Scientist: The target is a PadR N-terminal domain-containing transcription regulator from Bacillota.

Target sequence: MDNLQKQFKKGVLDLLVLDLLNHGDAYGYEIISQLDKASDGYYLMKEGSLYPVLYRLEDKNLIQNYRQASEADRAVPRKYYKITEDGIQQLALMKAEWQQFYQITNHVLKG

Starting minibinder: SKKVKKAFKKIVKLFEKYFTGEKDRSLVKLAKAFAGAETYFAIRLVANFLIYVLKKRLKKDDDKKDKKVIKELKKLLKEIDKDDQ

Predicted structure:
Amino acid sequence: MDNLQKQFKKGVLDLLVLDLLNHGDAYGYEIISQLDKASDGYYLMKEGSLYPVLYRLEDKNLIQNYRQASEADRAVPRKYYKITEDGIQQLALMKAEWQQFYQITNHVLKG
Amino acid sequence: SKKVKKAFKKIVKLFEKYFTGEKDRSLVKLAKAFAGAETYFAIRLVANFLIYVLKKRLKKDDDKKDKKVIKELKKLLKEIDKDDQ
Repeated sequence: MDNLQKQFKKGVLDLLVLDLLNHGDAYGYEIISQLDKASDGYYLMKEGSLYPVLYRLEDKNLIQNYRQASEADRAVPRKYYKITEDGIQQLALMKAEWQQFYQITNHVLKG
Repeated sequence: SKKVKKAFKKIVKLFEKYFTGEKDRSLVKLAKAFAGAETYFAIRLVANFLIYVLKKRLKKDDDKKDKKVIKELKKLLKEIDKDDQ
């Protein structure tokens, strides 16, 4: 039971990062900032926590990276991430499974 | 991977076998609904929820079947972590 909250967040962070990138390409700091804002701090990530998620998603070919100058620092290219076609398909499956889990689990909790 | 999905289906069958009481019906229904889960995401969600519920039950009533299923679910989560690196 000791890491139950940690294990739950770990599974959900992949979904949230993938969905974020489905709304637009982003570099690491933007991903952290947007997730923090959208969750009111609940899913706040440090860079050390984010990059394992990105690596996992890249290893599965669900996202890919490219380098481009950002508006914040045009002189230094940043590593942007974008969702792939496989990523979009996986995200759709994950969202459908989340909805089914939510509905059934709420029913279990009501008794 | 096929290995993880097969292991999860096996755990769902153990759940059906071990938990036949009326108060187990909703948990068995949840486990059965996800026997064919397509993503590691779904498998993690269900596995973590089942572990949560079974650990709460163990605090009230120490049961060997609950412990065995928890052990298998934790093993499954470790296998997913290996595939997810």

Colleague: Every structure and outcome here is computed, and none reflects a measured affinity.

Scientist: The first trial makes R44→N and D81→S in the binder's third and fourth helices. R44 lies near the target's like-charged K10, and D81 forms a salt bridge with that lysine. Is this variant predicted to bind worse?

Colleague: Yes, worse, with no reliable binding geometry. Losing the bridge may outweigh any relief from repulsion.

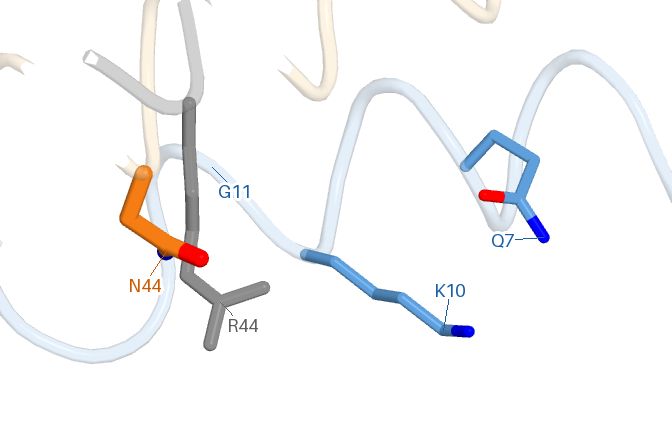
R44→N near target Q7, K10 and G11, with the old side chain gray, the new one orange and target residues blue. Only one of the repeated predictions is pictured each time, with dashes for its possible hydrogen bonds; the discussion ignores those that don't recur across predictions.

Scientist: Binder F34, in the second helix, rests against target Q100 and F101, while L45, in the third, meets target F8, W98 and F101. Would F34→Y with L45→A give me a better predicted binder?

Colleague: No, a worse one, and its placement is uncertain. Alanine probably leaves that aromatic patch underfilled, though the tyrosine could also contribute.

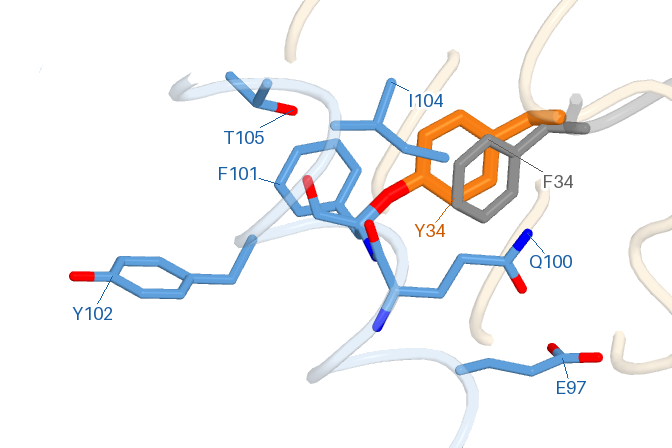
F34→Y beside target Q100, F101 and I104.

Scientist: Next come L45→N, at the same patch, and N48→P, where the binder touches target L4 and Q7. Is predicted binding stronger or weaker?

Colleague: Weaker, with no dependable pose. Asparagine is polar for such greasy surroundings and proline disrupts helices, so either could be responsible.

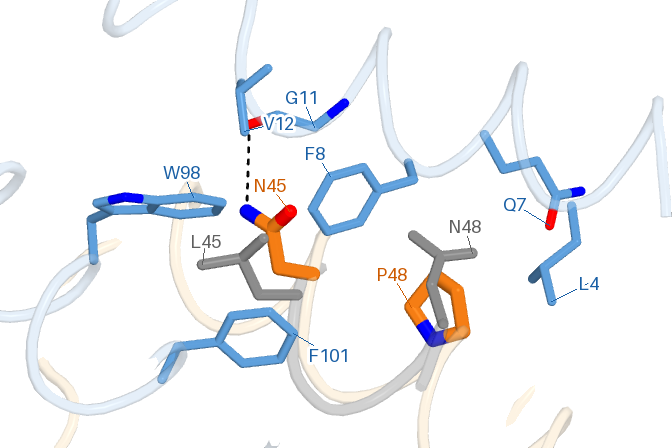
L45→N and N48→P near target L4, Q7, F8 and W98.

Scientist: Binder L30, in the second helix, touches target I104, and K55, in the third, has no lasting contact. Should I expect L30→V with K55→E to bind worse?

Colleague: Yes, worse. The model cannot settle on a complex, and the old contacts don't reveal why.

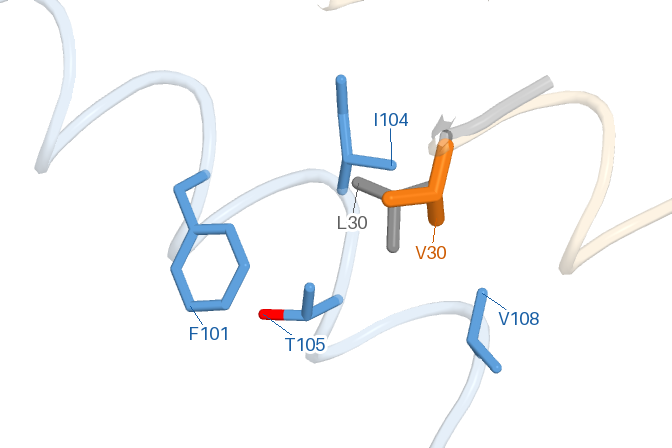
L30→V near target I104, T105 and V108.

Scientist: Would L30→F, again beside target I104, give a better predicted binder alongside Y52→I, where the tyrosine leans on target L4?

Colleague: No, a worse one, without a trustworthy arrangement. Both positions stay hydrophobic, so shape may be the problem.

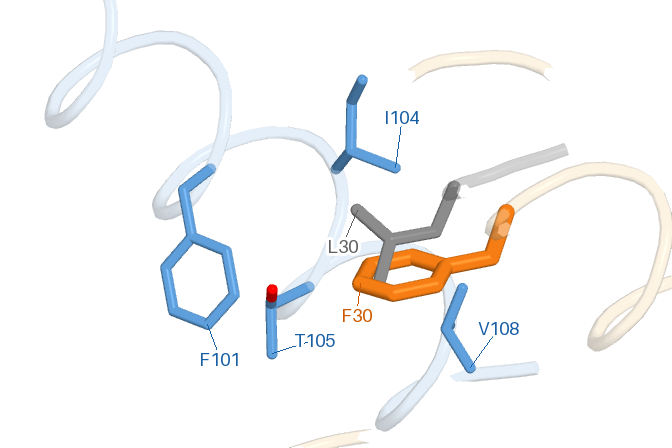
L30→F near target F101, I104 and V108.

Scientist: Binder F41, in the third helix, nestles among target G11, V12, L15, M94 and W98. D84, in the fourth, pairs with target R56 and K60, close to like-charged D14. Is F41→Y with D84→W predicted stronger or weaker?

Colleague: Weaker, with uncertain docking. Burying a hydroxyl or giving up the salt bridges could explain it.

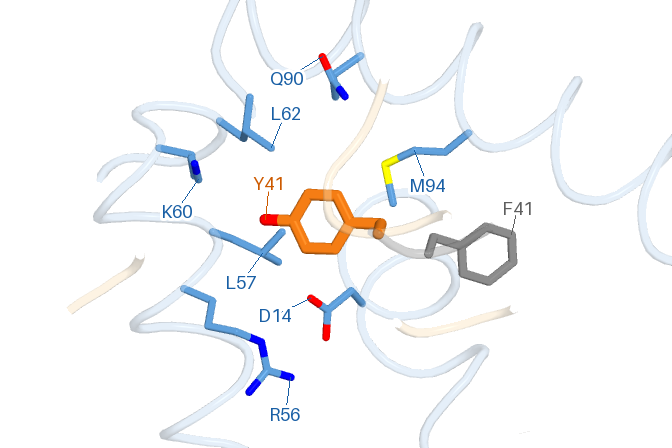
F41→Y, with target D14, R56, K60 and M94 shown.

Scientist: T39, in a binder loop, touches target M94 and hydrogen-bonds to E97, partly through its backbone. Is T39→L, with K55→Y away from any steady contact, expected to bind worse?

Colleague: Yes, worse, and no clear pose emerges. Leucine lacks threonine's hydroxyl, which may weaken the hold on E97.

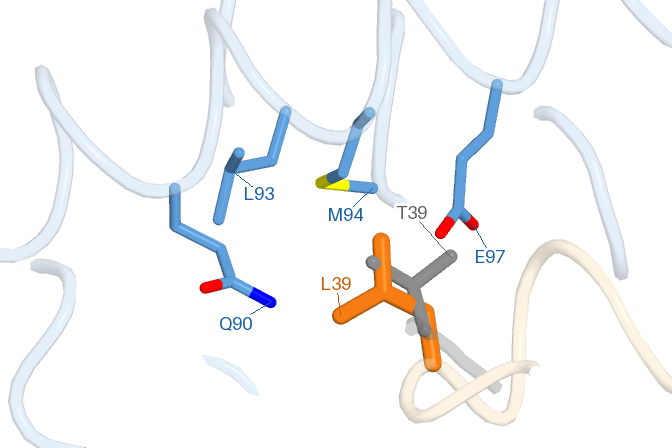
T39→L near target L93, M94 and E97.

Scientist: F34→M changes the binder residue against target Q100 and F101, and F49→I changes a third-helix ring touching target F101, T105, V108 and L109. Would ordering that get me a better predicted binder?

Colleague: No, a worse one, with unresolved placement. Isoleucine may cover too little of that broad patch, but its effect isn't isolated.

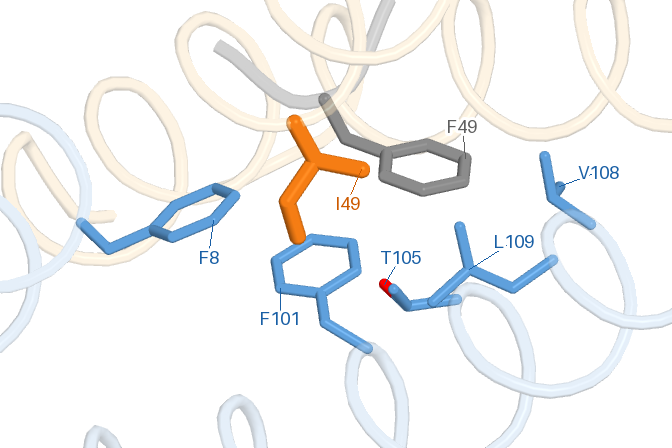
F49→I near target F101, T105, V108 and L109.

Scientist: What about L45→R and F49→V, the binder positions flanking target F101? Stronger or weaker in the prediction?

Colleague: Much weaker, with no credible pose. Pushing a charge among aromatic rings while shrinking its neighbour probably spoils the hydrophobic core of the interface.

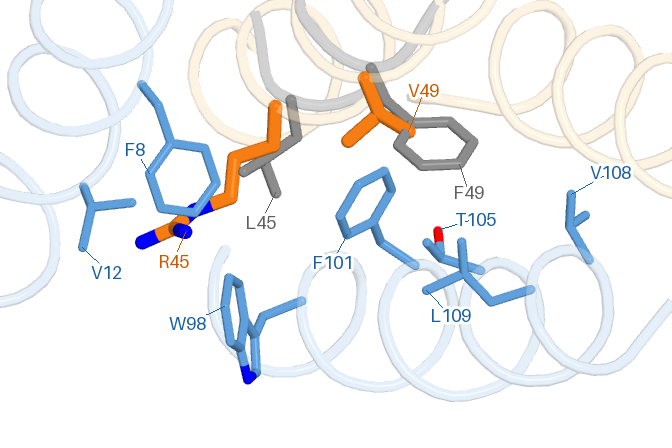
L45→R and F49→V laid onto the earlier design's pose, near target F8, W98 and F101.

Scientist: Binder S26, in the second helix, touches target V108, while V69, in the fourth, makes no regular contact. Is S26→G with V69→L predicted to bind worse?

Colleague: No, about equally. Glycine only grazes V108 and L69 stays off the target, suggesting that the serine contact matters little. The starting design remains the best design so far.

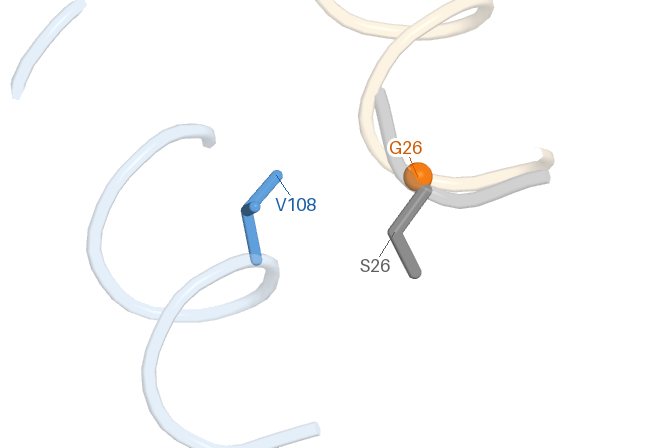
S26→G beside target V108.

Scientist: The binder's loop residue E38 hydrogen-bonds through its backbone to target E97, and N48 meets target L4 and Q7. Would E38→Q with N48→V give a better predicted binder?

Colleague: Yes, a far better one, and it becomes the best design so far. Q38 keeps the backbone bond and reaches target L93, while V48 keeps its partners. Binder L77 gains target Q7, and Y52 loses L4. Removing a negative charge beside E97 may help, as may giving L4 a hydrophobic neighbour, but the credit can't be divided.

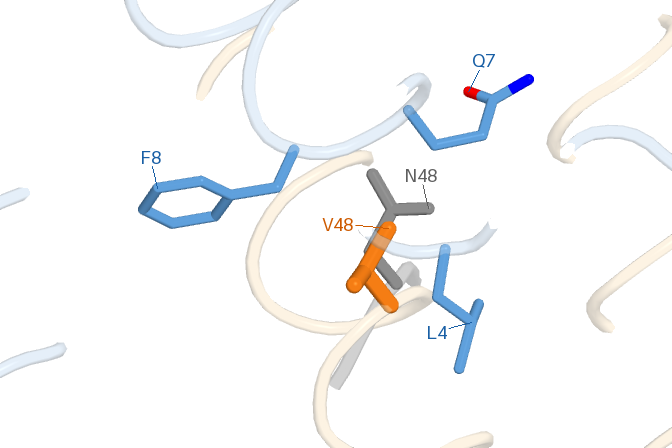
N48→V near target L4, Q7 and F8.

Scientist: On that new design, take F34→M, beside target Q100 and F101, with V46→A, where the third-helix valine also touches F101. Is predicted binding stronger or weaker?

Colleague: Much weaker. M34 has no consistent contact, and A46 scarcely reaches F101. Changing both probably leaves that ring poorly covered.

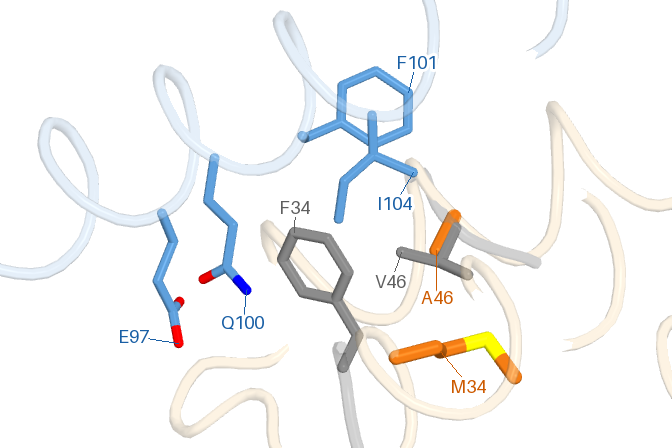
F34→M and V46→A near target Q100, F101 and I104.

Scientist: Binder D81 now hydrogen-bonds to target Q7 besides pairing with K10. Is D81→Q, with F34→N beside target F101, expected to bind worse?

Colleague: Yes, far worse, with no reliable geometry. The variant gives up both a charge partner and a hydrophobic side chain, and either loss could matter.

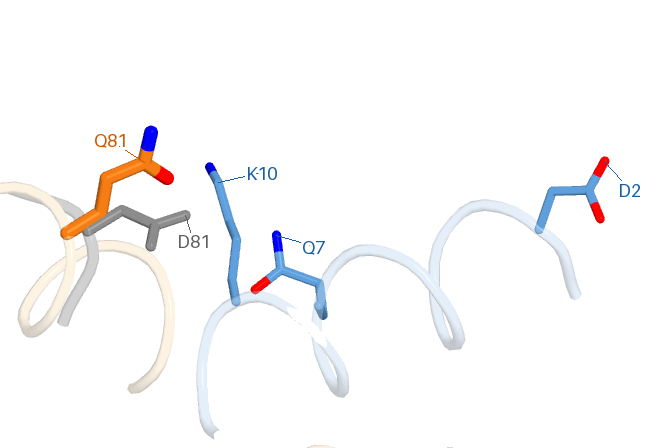
D81→Q near target D2, Q7 and K10.

Scientist: Binder K29, in the second helix, has no steady partner, and F41 sits against target G11, L15, M94 and W98. Would K29→E with F41→M give a better predicted binder?

Colleague: Yes, a better one, and both mutations carry forward. E29 stays clear of the target, while M41 keeps those neighbours and adds E97. Binder T39, R44 and L45 gain target M94, G11 and V12 respectively, though D81 loses its bond to Q7. Flexible methionine may let the helix seat more closely, but the charge reversal could also contribute.

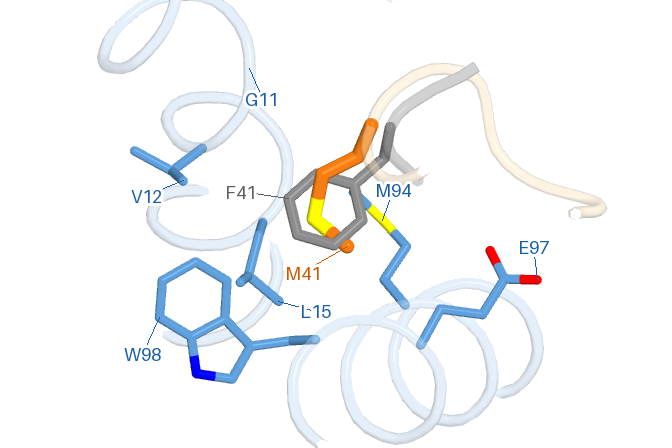
F41→M among target G11, L15, M94 and W98.

Scientist: Binder F34 now touches target Q100, F101 and I104, and K55 just brushes target M1. Is F34→M with K55→E predicted stronger or weaker?

Colleague: Stronger, making this the best design so far. M34 keeps those contacts and E55 grazes target L4. Binder A33 gains a backbone hydrogen bond to target Q100, L77 reaches M1, and D81 bonds to Q7 again. Both mutations appeared in losing variants, so context seems to matter. Methionine may work here because V46 and F49 still cover F101.

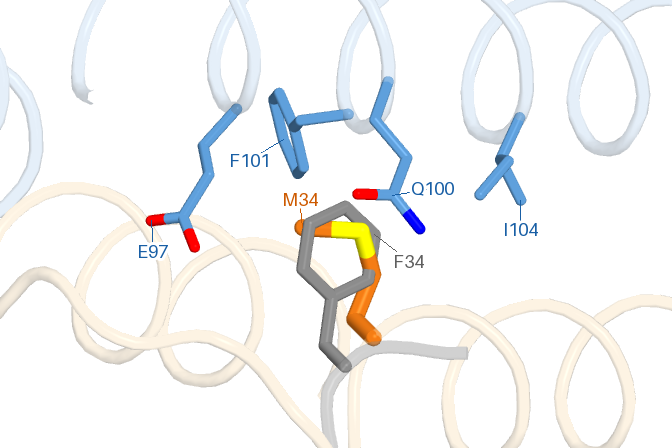
F34→M near target Q100, F101 and I104.

Scientist: Suppose M34→D replaces that methionine, and Q38→N changes the binder residue whose backbone bonds to target E97. Is it predicted to bind worse?

Colleague: Yes, far worse, without a convincing pose. Aspartate plausibly suits neither hydrophobic F101 nor nearby acidic E97, though the shorter N38 may share the blame.

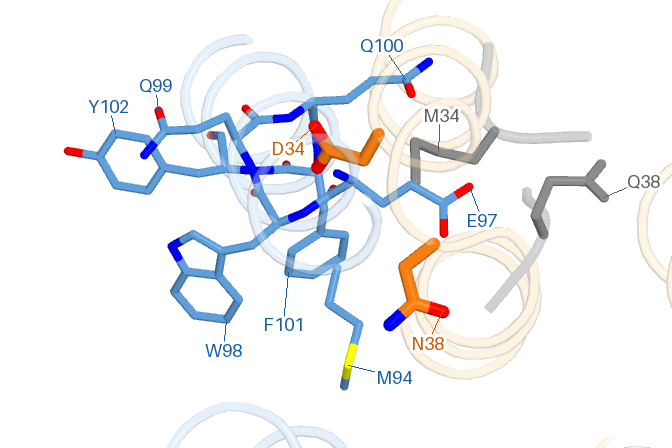
M34→D and Q38→N laid onto the earlier design's pose, near target E97, Q100 and F101.

Scientist: Binder L30 now spans target I104, T105 and V108, and G36, in the loop, skims target E97. Would L30→I with G36→R give a better predicted binder?

Colleague: No, a worse one. I30 loses T105, and R36 finds no lasting partner. Binder Q38 gains target L93, but A33 loses its bond to Q100, and M34 leaves Q100 and F101. Replacing a flexible glycine may reshape the loop, though isoleucine could also shift the helix.

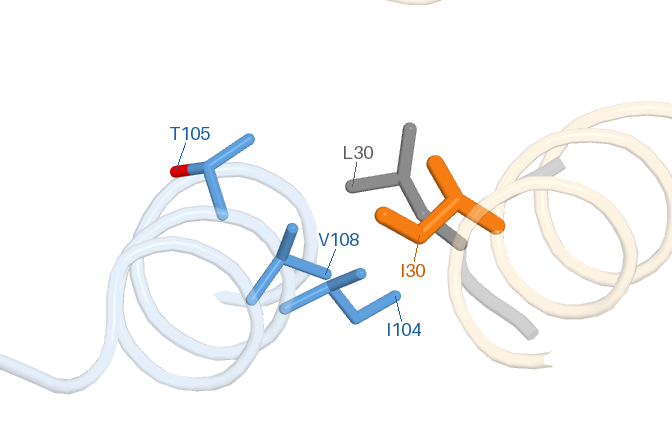
L30→I near target I104, T105 and V108.

Scientist: Then consider L30→V at that same patch, with I51→T, where the binder's third helix touches target L4. Is predicted binding stronger or weaker?

Colleague: Neither, about equal, so these aren't kept. V30 holds only V108, and T51 still meets L4. Binder R44 trades target G11 for Q7, F49 loses V108, and L77 loses M1. Both positions seem to tolerate some change in this background.

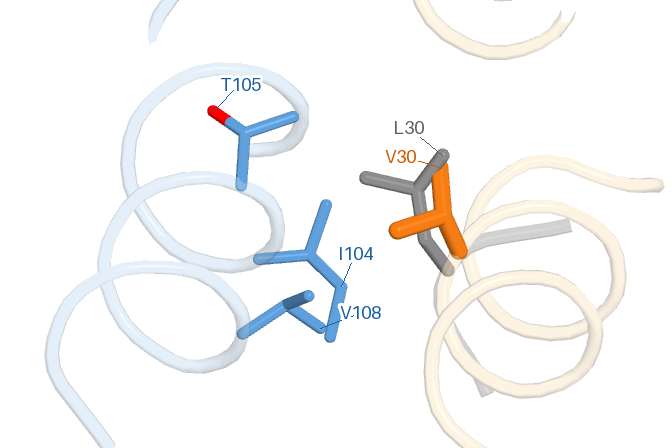
L30→V beside target I104, T105 and V108.

Scientist: Which design is best overall?

Colleague: The one carrying K29→E, F34→M, E38→Q, F41→M, N48→V and K55→E. It has a confidently modelled interface and is predicted to bind far better than the start.

Final sequence: SKKVKKAFKKIVKLFEKYFTGEKDRSLVELAKAMAGAQTYMAIRLVAVFLIYVLEKRLKKDDDKKDKKVIKELKKLLKEIDKDDQ

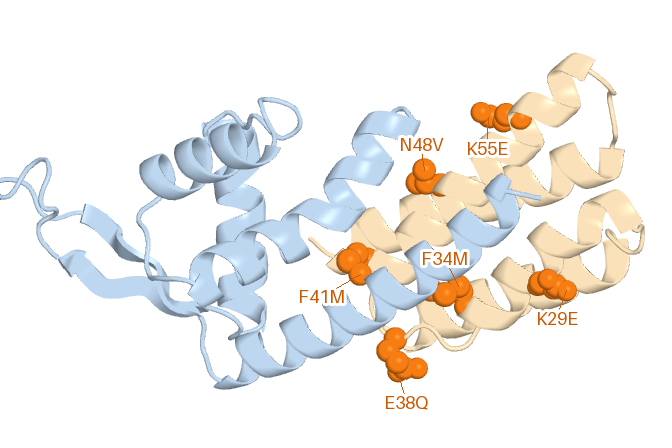
The final complex, with the target pale blue, the binder pale orange and side chains that differ from the start as orange spheres.

Scientist: So what does this target want from a binder?

Colleague: The predictions favor a well-filled hydrophobic centre, although paired mutations make each position's role an inference. That means methionine at binder 41 against target L15, M94 and W98, and leucine at 45 against F8, V12, W98 and F101. Binder M34, V46 and F49 surround target F101, while V48 meets L4.

Around that centre, they favor neutral glutamine at binder 38 and threonine at 39, both bonding to target E97, and aspartates at 81 and 84, facing target K10 and the R56 and K60 pair. They argue against polar or charged replacements at 34 and 45, smaller side chains at 45, 46 or 49, proline within the third helix, and giving up the salt bridges.